Antibody variants against a UBP-type domain

A tryptophan lay within reach of the antibody on a strand of the target, a UBP-type domain-containing protein, near a second tryptophan and a methionine. Around this hydrophobic surface sat aspartate-bearing loops, an arginine and a helix presenting a phenylalanine.

Target sequence: MRECPHAAELPRPEPTPLSETCPECAADGTHPVQLRLCLLCGHVGCCDSSAGQHATKHFKDTGHPVMRTFEPGEKWRWCFVDGSIV

Starting antibody Fv: VH: EVQLVESGAEVKKPGSSVKVSCKASGDSFNNLIISWVRQAPGQGLEWMGGIYPIFDKTNYAQKFQGRVTITADESTSTAYMELSSLRSEDTAVYYCARIEYYDTGSSPVHIGMDVWGQGTTVTVSS VL: QSALTQPASVSGSLGQSVTISCTGSSSDIGDYNSVSWYQQHPGKAPNLMIYDENRASGVSNRFSGSKSGNTASLTISGLQAEDEADYYCSSSGNNLGWVFGGGTKLTVL

A model of the two together, with the target as the first chain:
């Protein structure tokens, strides 16, 4: 029981993605470099190499603590609060 | 643009406590992750602990557990590090620094301590 | 003792290159640990130079970082007098934790 408590409390099954890509990037006229999925609510945002940094902004706006990669073939989850892969 | 300004030098006797302040400007204080690092004369850098104020989350290096307390005051944008039961080997420069993450490449990466305070000299002598 | 091992000193002549190593356990320097490098001149606060293979803002392209296995390396090319300083590696741990190497004194001959 040494898991990140934020990861332990995530919904199961994970939320359905709310979109196929980052809607804030579409609204801003910018391109997402890589996509992230919020594991609390299903928000799809862009990584920090993207102009909008919308996945990090989503964390700062909502406090939702855990995201995963939304890129094919990648398998990691990140906890913003613990600052680690979980 | 974030800047960190620390309190002035301190001279302390063994057994007493010291509280160093770190005032932040240039960004929302609650979103900052503040780390404390010390350096004894002629020695290397040593991580002491850190705080993430928006989540009221702290962590301390095991070496300092029980003697160090790190706090934040959101209304003044100031973090504090208090070290108790001072000994002569606690003579050092004490730095605060912002820790930053960056979500790039295939996974998030720690940038590390990209903004540093100027350092606070604490001298512990009889 | 430091969790990360660096050589105590390295030296190089003006215009040459040097490499400073930083070795840790697999838990300190692994696939998901980030390694950062700091430069410190006497009497000054440390200054972030490199995080993994990326340069911090304003850092000369003479500085580069790499990682292979459990060893990270800082390479400084085209050595200049102002590069004479102490250099520290660090790695991220879990839960806001950090560790530093013992430091390397670079002398420019």
């Amino acid at each position: 029981m040494r898991e990140c408590p934020h990861a332990a409390e995530l919904p199961r099954p994970e939320p359905t993605p709310l979109s196929e890509t980052c809607p804030e990037c579409a609204a801003d006229g910018t391109h997402p470099v890589q996509l992230r999925l919020c594991l609390l609510c299903g928000h799809v945002g862009c990584c920090d190499s993207s102009a909008g940094q919308h996945a990090t902004k989503h964390f700062k706006d909502t406090g939702h603590p855990v995201m995963r990669t939304f890129e094919p073939g990648e398998k990691w989850r990140w906890c913003f609060v613990d600052g680690s892969i979980v | 643009e974030v800047q960190l300004v620390e309190s002035g030098a301190e001279v302390k006797k063994p057994g007493s406590s010291v509280k160093v302040s770190c005032k932040a400007s240039g960004d929302s204080f609650n979103n900052l992750i503040i780390s404390w690092v010390r350096q004894a004369p002629g020695q290397g850098l040593e991580w002491m602990g850190g705080i993430y104020p928006i989540f009221d989350k702290t962590n301390y290096a095991q070496k300092f557990q029980g003697r160090v307390t790190i706090t934040a005051d959101e209304s003044t944008s100031t973090a504090y590090m208090e070290l108790s039961s001072l000994r002569s080997e606690d003579t050092a420069v004490y730095y605060c620094a912002r820790i930053e993450y960056y979500d790039t490449g295939s996974s998030p990466v720690h940038i590390g301590m990209d903004v540093w305070g100027q350092g606070t000299t604490v001298t512990v002598s009889s | 003792q430091s969790a990360l091992t660096q050589p105590a000193s390295v030296s190089g002549s003006l215009g040459q290159s040097v490499t400073i190593s930083c070795t840790g356990s697999s838990s300190d320097i692994g696939d998901y640990n980030s390694v950062s490098w700091y430069q410190q001149h006497p009497g000054k606060a440390p200054n972030l130079m490199i995080y993994d293979e990326n340069r911090a803002s304003g850092v000369s392209n003479r500085f580069s970082g790499s990682k292979s296995g459990n060893t990270a390396s800082l390479t400084i090319s085209g050595l200049q007098a102002e590069d004479e300083a102490d250099y520290y590696c660090s790695s991220s741990g879990n839960n806001l934790g950090w560790v530093f190497g013992g430091g390397t004194k670079l002398t420019v001959l």

The structures and effects on binding came from prediction, so they are presumably fair guesses, but none was measured. Numbering is sequential along each chain. H: and L: mark the binder's heavy and light chains, and target residues have no prefix.

The starting design was the first incumbent, and the first variant added L:Y32H and L:N94Y. L:Tyr32 in CDR-L1 had rested on Ile85, while L:Asn94 in CDR-L3 grazed Ser84. The pair ranked worse. The histidine scarcely reached Ile85 and the tyrosine only brushed Arg2 and Asp82, suggesting that lost packing went unreplaced.

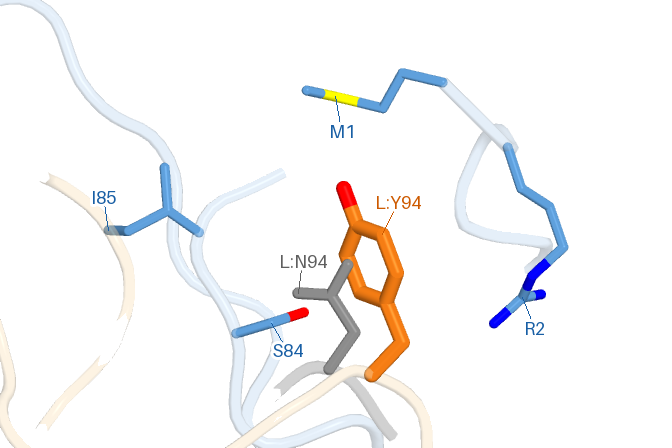
L:N94Y is shown near Arg2, Ser84 and Ile85, with the old side chain gray, the new one orange and the target blue. Only one of the repeated predictions is pictured each time, with dashes for its possible hydrogen bonds; the discussion ignores those that don't recur across predictions.

Next came H:V109M and H:H110S in CDR-H3. H:Val109 had no persistent contact, whereas H:His110 lay against Trp78 and hydrogen-bonded to the Gly83 backbone. This variant ranked better and became the incumbent. Both new residues merely grazed Trp78, so the contacts did not explain the gain.

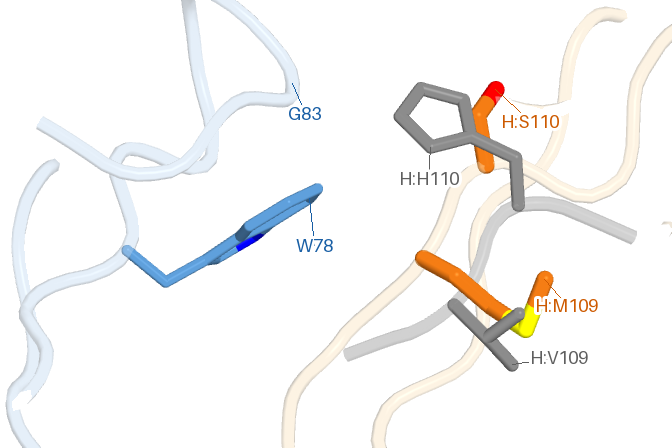
H:V109M and H:H110S are shown with Trp78 and Gly83.

In the same loop, H:Y101E and H:S107G replaced a tyrosine lying on Trp78 and Phe80 and a serine touching Trp76. The predicted loss was large, and the binder could not be placed reliably. A carboxylate probably suited that aromatic surface poorly, though glycine may also have loosened the loop.

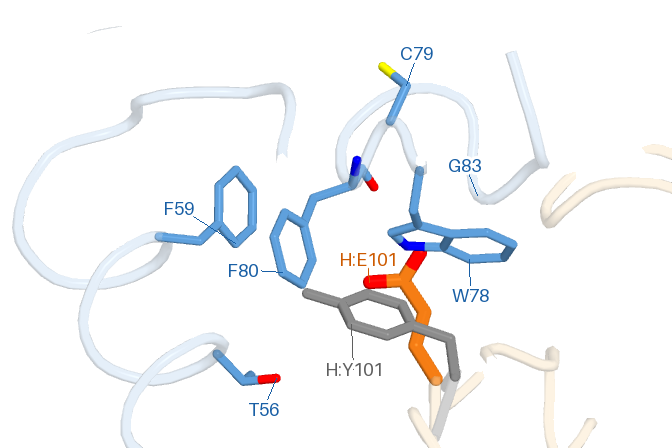
H:Y101E is shown with Thr56, Phe59, Trp78 and Phe80.

H:F55Y was paired with L:G93Q. H:Phe55 in CDR-H2 had nestled against Phe59 and Val81, and L:Gly93 skimmed Gly83 and Ser84. The ranking was essentially unchanged, and the incumbent stayed. Tyrosine kept both hydrophobic partners, apparently with room for its hydroxyl, while glutamine only brushed Ser84.

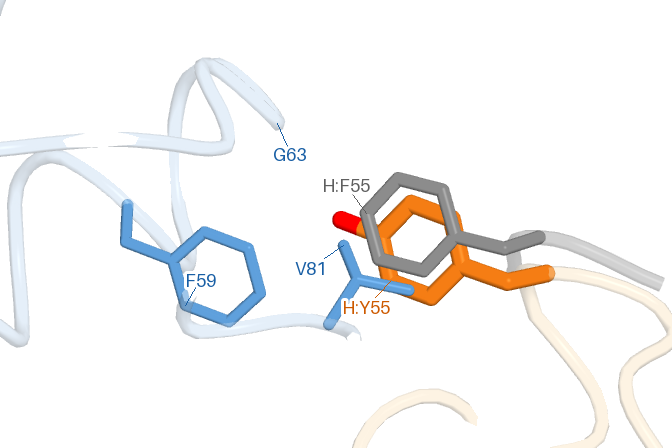
H:F55Y is shown with Phe59, Gly63 and Val81.

H:Y52W and H:F55T changed two CDR-H2 rings that both leaned on Phe59 and Val81. This variant ranked far worse. Both replacements lost Phe59 and hardly met Val81, and the salt bridge from H:Lys57 to Asp82 disappeared. Threonine may have been too small for the patch, or tryptophan too bulky.

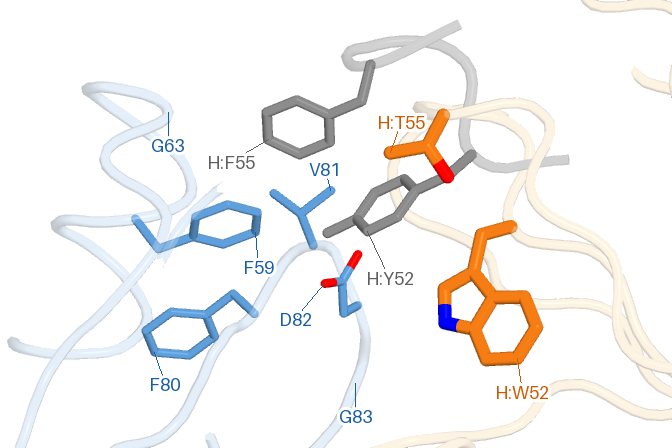
H:Y52W and H:F55T are shown with Phe59, Val81 and Asp82.

L:N95A trimmed a CDR-L3 asparagine that hydrogen-bonded to the backbone of Phe80 and Val81 and lay against Asp82 and Gly83. A predicted gain made this the incumbent. Alanine kept the main-chain bond to Asp82 and added one to Gly83, while H:Tyr101 gained bonds to the Phe80 and Gly83 backbone. The smaller residue probably let the loops resettle, outweighing contacts lost elsewhere.

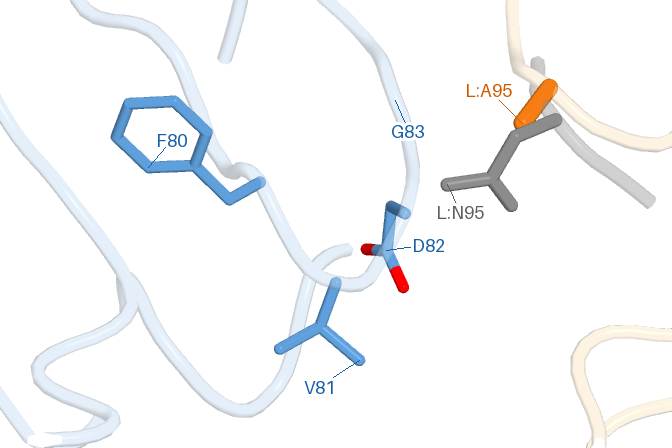
L:N95A is shown with Phe80, Val81, Asp82 and Gly83.

H:D103A came with L:Y32E. H:Asp103 had formed a salt bridge with Arg36 and used its backbone to bond with Asp48, while L:Tyr32 covered Ile85. The variant ranked far worse, with no dependable pose. Removing the arginine's partner and putting a charge beside isoleucine were both plausible causes.

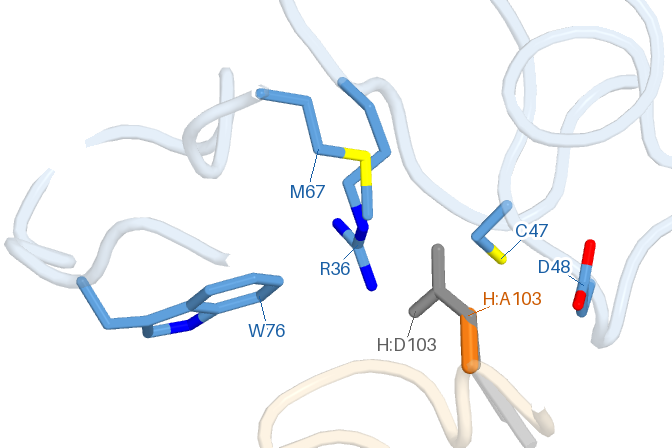
H:D103A is shown with Arg36, Cys47 and Asp48.

H:I111N altered a CDR-H3 residue that only skimmed Gly83. It brought a large predicted loss. Asparagine made no lasting contact, H:Tyr101 lost its hold on Phe80, and H:Lys57 left Val81. The isoleucine may have supported the loop's shape from behind the interface.

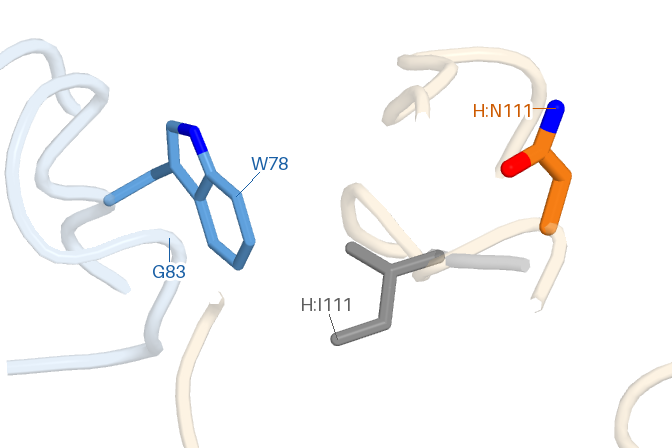
H:I111N is shown with Trp78 and Gly83.

H:Y101M and H:D103R replaced the ring on Trp78, Phe80 and Gly83 and the aspartate paired with Arg36. The result ranked far worse and yielded no trustworthy complex. Repulsion from Arg36 seemed likely, but methionine also lacked the tyrosine's ring and hydroxyl.

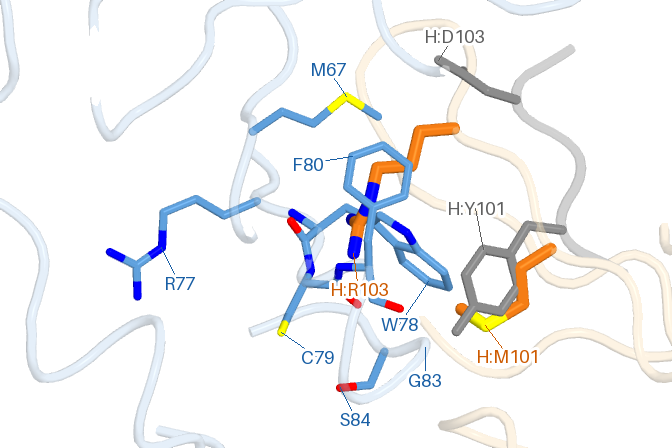
H:Y101M and H:D103R are laid onto the earlier design's pose, near Met67, Trp78 and Phe80.

H:Y52F and H:P108M changed the tyrosine against Val81 and a CDR-H3 proline against Trp76. A large predicted loss followed, leaving the pose uncertain. Proline's rigid ring may have held the loop in shape, although the missing hydroxyl could also have mattered.

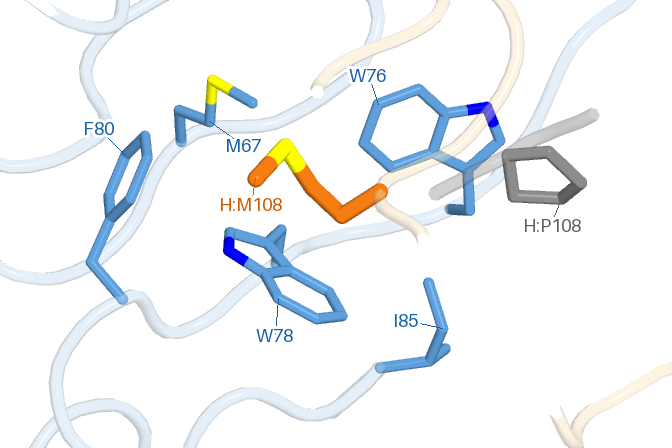
H:P108M is laid onto the earlier design's pose, near Met67, Trp76 and Trp78.

H:M109I was combined with L:G97N. By now H:Met109 had settled onto Met67, Trp76 and Trp78, while L:Gly97 had no regular target partner. This ranked worse. Neither new residue held a contact, and H:Tyr101 left Phe80. Branched isoleucine, like the original valine, perhaps lacked methionine's reach, though the glycine substitution was not tested separately.

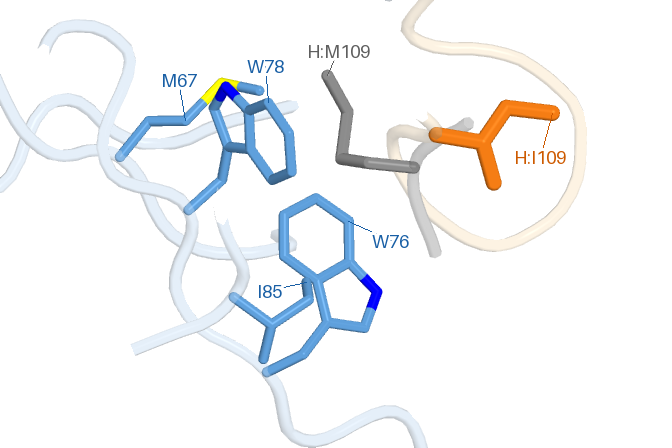
H:M109I is shown with Met67, Trp76 and Trp78.

L:E53S and L:A95H changed a CDR-L2 glutamate with no stable contact and the alanine whose backbone bonded to Asp82 and Gly83. The variant ranked better and took over as incumbent. Histidine kept the Asp82 bond, pressed against Asp82 and Gly83, and bonded to the Phe80 and Gly83 backbone as H:Tyr101 gave up those bonds. Serine stayed clear of the target, so the histidine's fit was a plausible but unproven explanation.

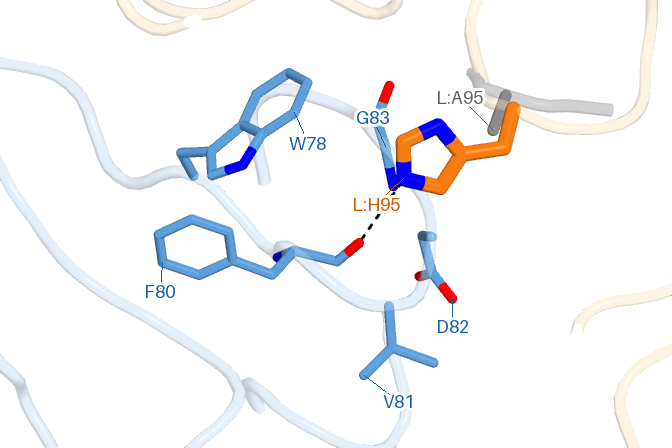
L:A95H is shown with Phe80, Asp82 and Gly83.

H:F55L exchanged the ring on Phe59 and Val81 for an aliphatic side chain. It ranked far worse. Leucine sat on Gly63 instead, H:Lys57 lost its salt bridge, and H:Asp103 came close to the like-charged Asp48. Since tyrosine had been tolerated here, an aromatic ring probably helped seat the binder.

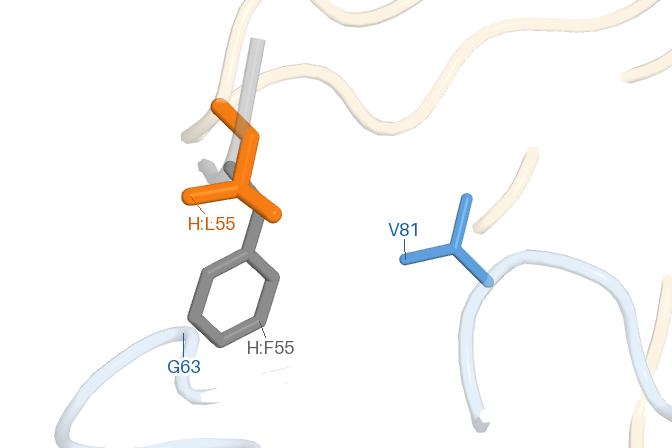
H:F55L is shown near Gly63 and Val81, with the old binder laid onto the new pose.

H:N31I and H:P108Y replaced a CDR-H1 asparagine grazing Lys60 and the proline now lying on Met67, Trp76 and Trp78. The predicted loss was large. Yet isoleucine packed against Lys60, and tyrosine kept the proline's partners while adding Phe80 and a hydrogen bond to Thr56. Those contacts did not account for the result, but lost rigidity would fit both proline replacements.

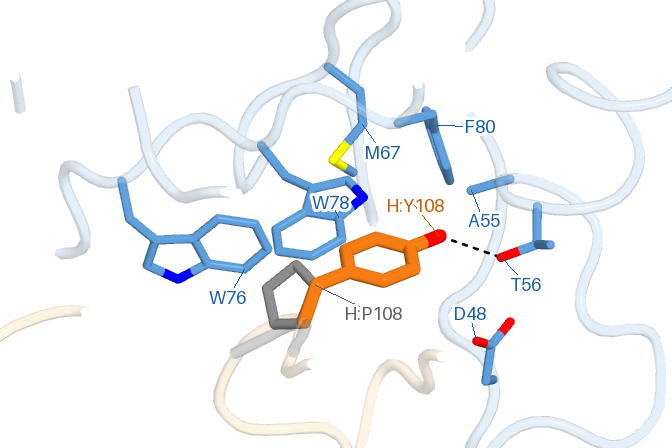
H:P108Y is shown with Thr56, Met67, Trp76, Trp78 and Phe80.

H:S110Y and L:G93Y enlarged a serine brushing Trp78 and Gly83 and a glycine brushing Gly83 and Ser84. This variant ranked far worse. H:Tyr110 recovered the original histidine's contacts and L:Tyr93 added little, while H:Tyr101 lost Thr56 and H:Pro108 lost Met67. Bulk at either site may have displaced CDR-H3.

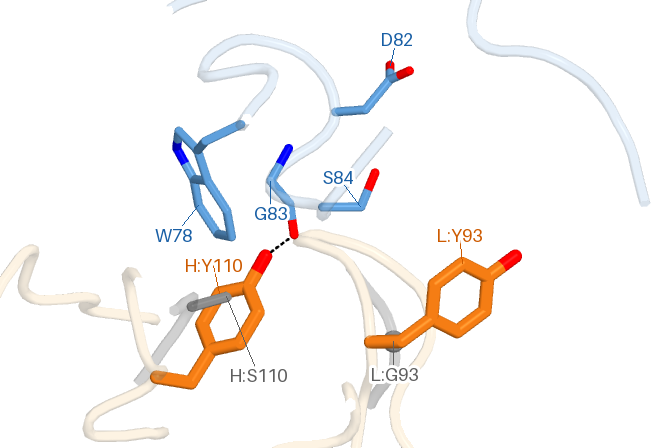
H:S110Y and L:G93Y are shown with Trp78, Gly83 and Ser84.

The best design overall carried H:V109M, H:H110S, L:E53S and L:N95H, the last by way of alanine. It ranked far better than the start, with a confidently predicted interface.

Final sequence: VH: EVQLVESGAEVKKPGSSVKVSCKASGDSFNNLIISWVRQAPGQGLEWMGGIYPIFDKTNYAQKFQGRVTITADESTSTAYMELSSLRSEDTAVYYCARIEYYDTGSSPMSIGMDVWGQGTTVTVSS VL: QSALTQPASVSGSLGQSVTISCTGSSSDIGDYNSVSWYQQHPGKAPNLMIYDSNRASGVSNRFSGSKSGNTASLTISGLQAEDEADYYCSSSGNHLGWVFGGGTKLTVL

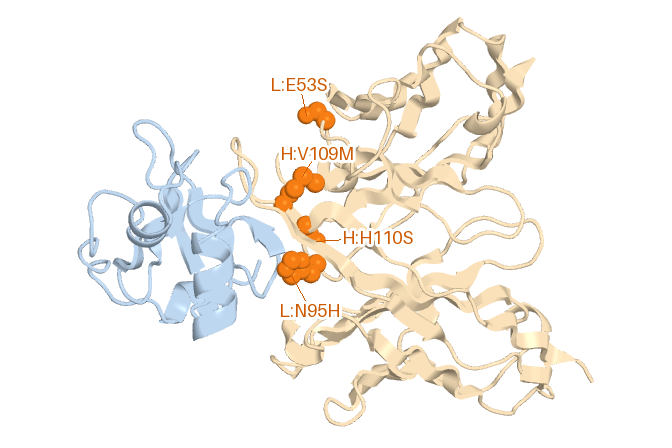
The final complex is shown with the target pale blue, the binder pale orange and side chains that differ from the start as orange spheres.

Against this target, the predictions favored aromatic rings at H:52 and H:55 for the Phe59 and Val81 patch, H:Tyr101 on Phe80 and L:Tyr32 on Ile85. They favored complementary charges, with H:Asp103 facing Arg36 and H:Lys57 facing Asp82. Near the tryptophans they preferred a rigid H:Pro108, a flexible H:Met109, a small H:Ser110 and a hydrophobic H:Ile111, while L:His95 engaged the backbone from Phe80 to Gly83.

Single substitutions isolated only H:55, H:111 and L:95, so the other preferences are more tentative. The predictions argued against putting charges on hydrophobic patches, removing or reversing the charge opposite Arg36, and enlarging the compact CDR-H3 residues, even when the larger side chain touched more of the target.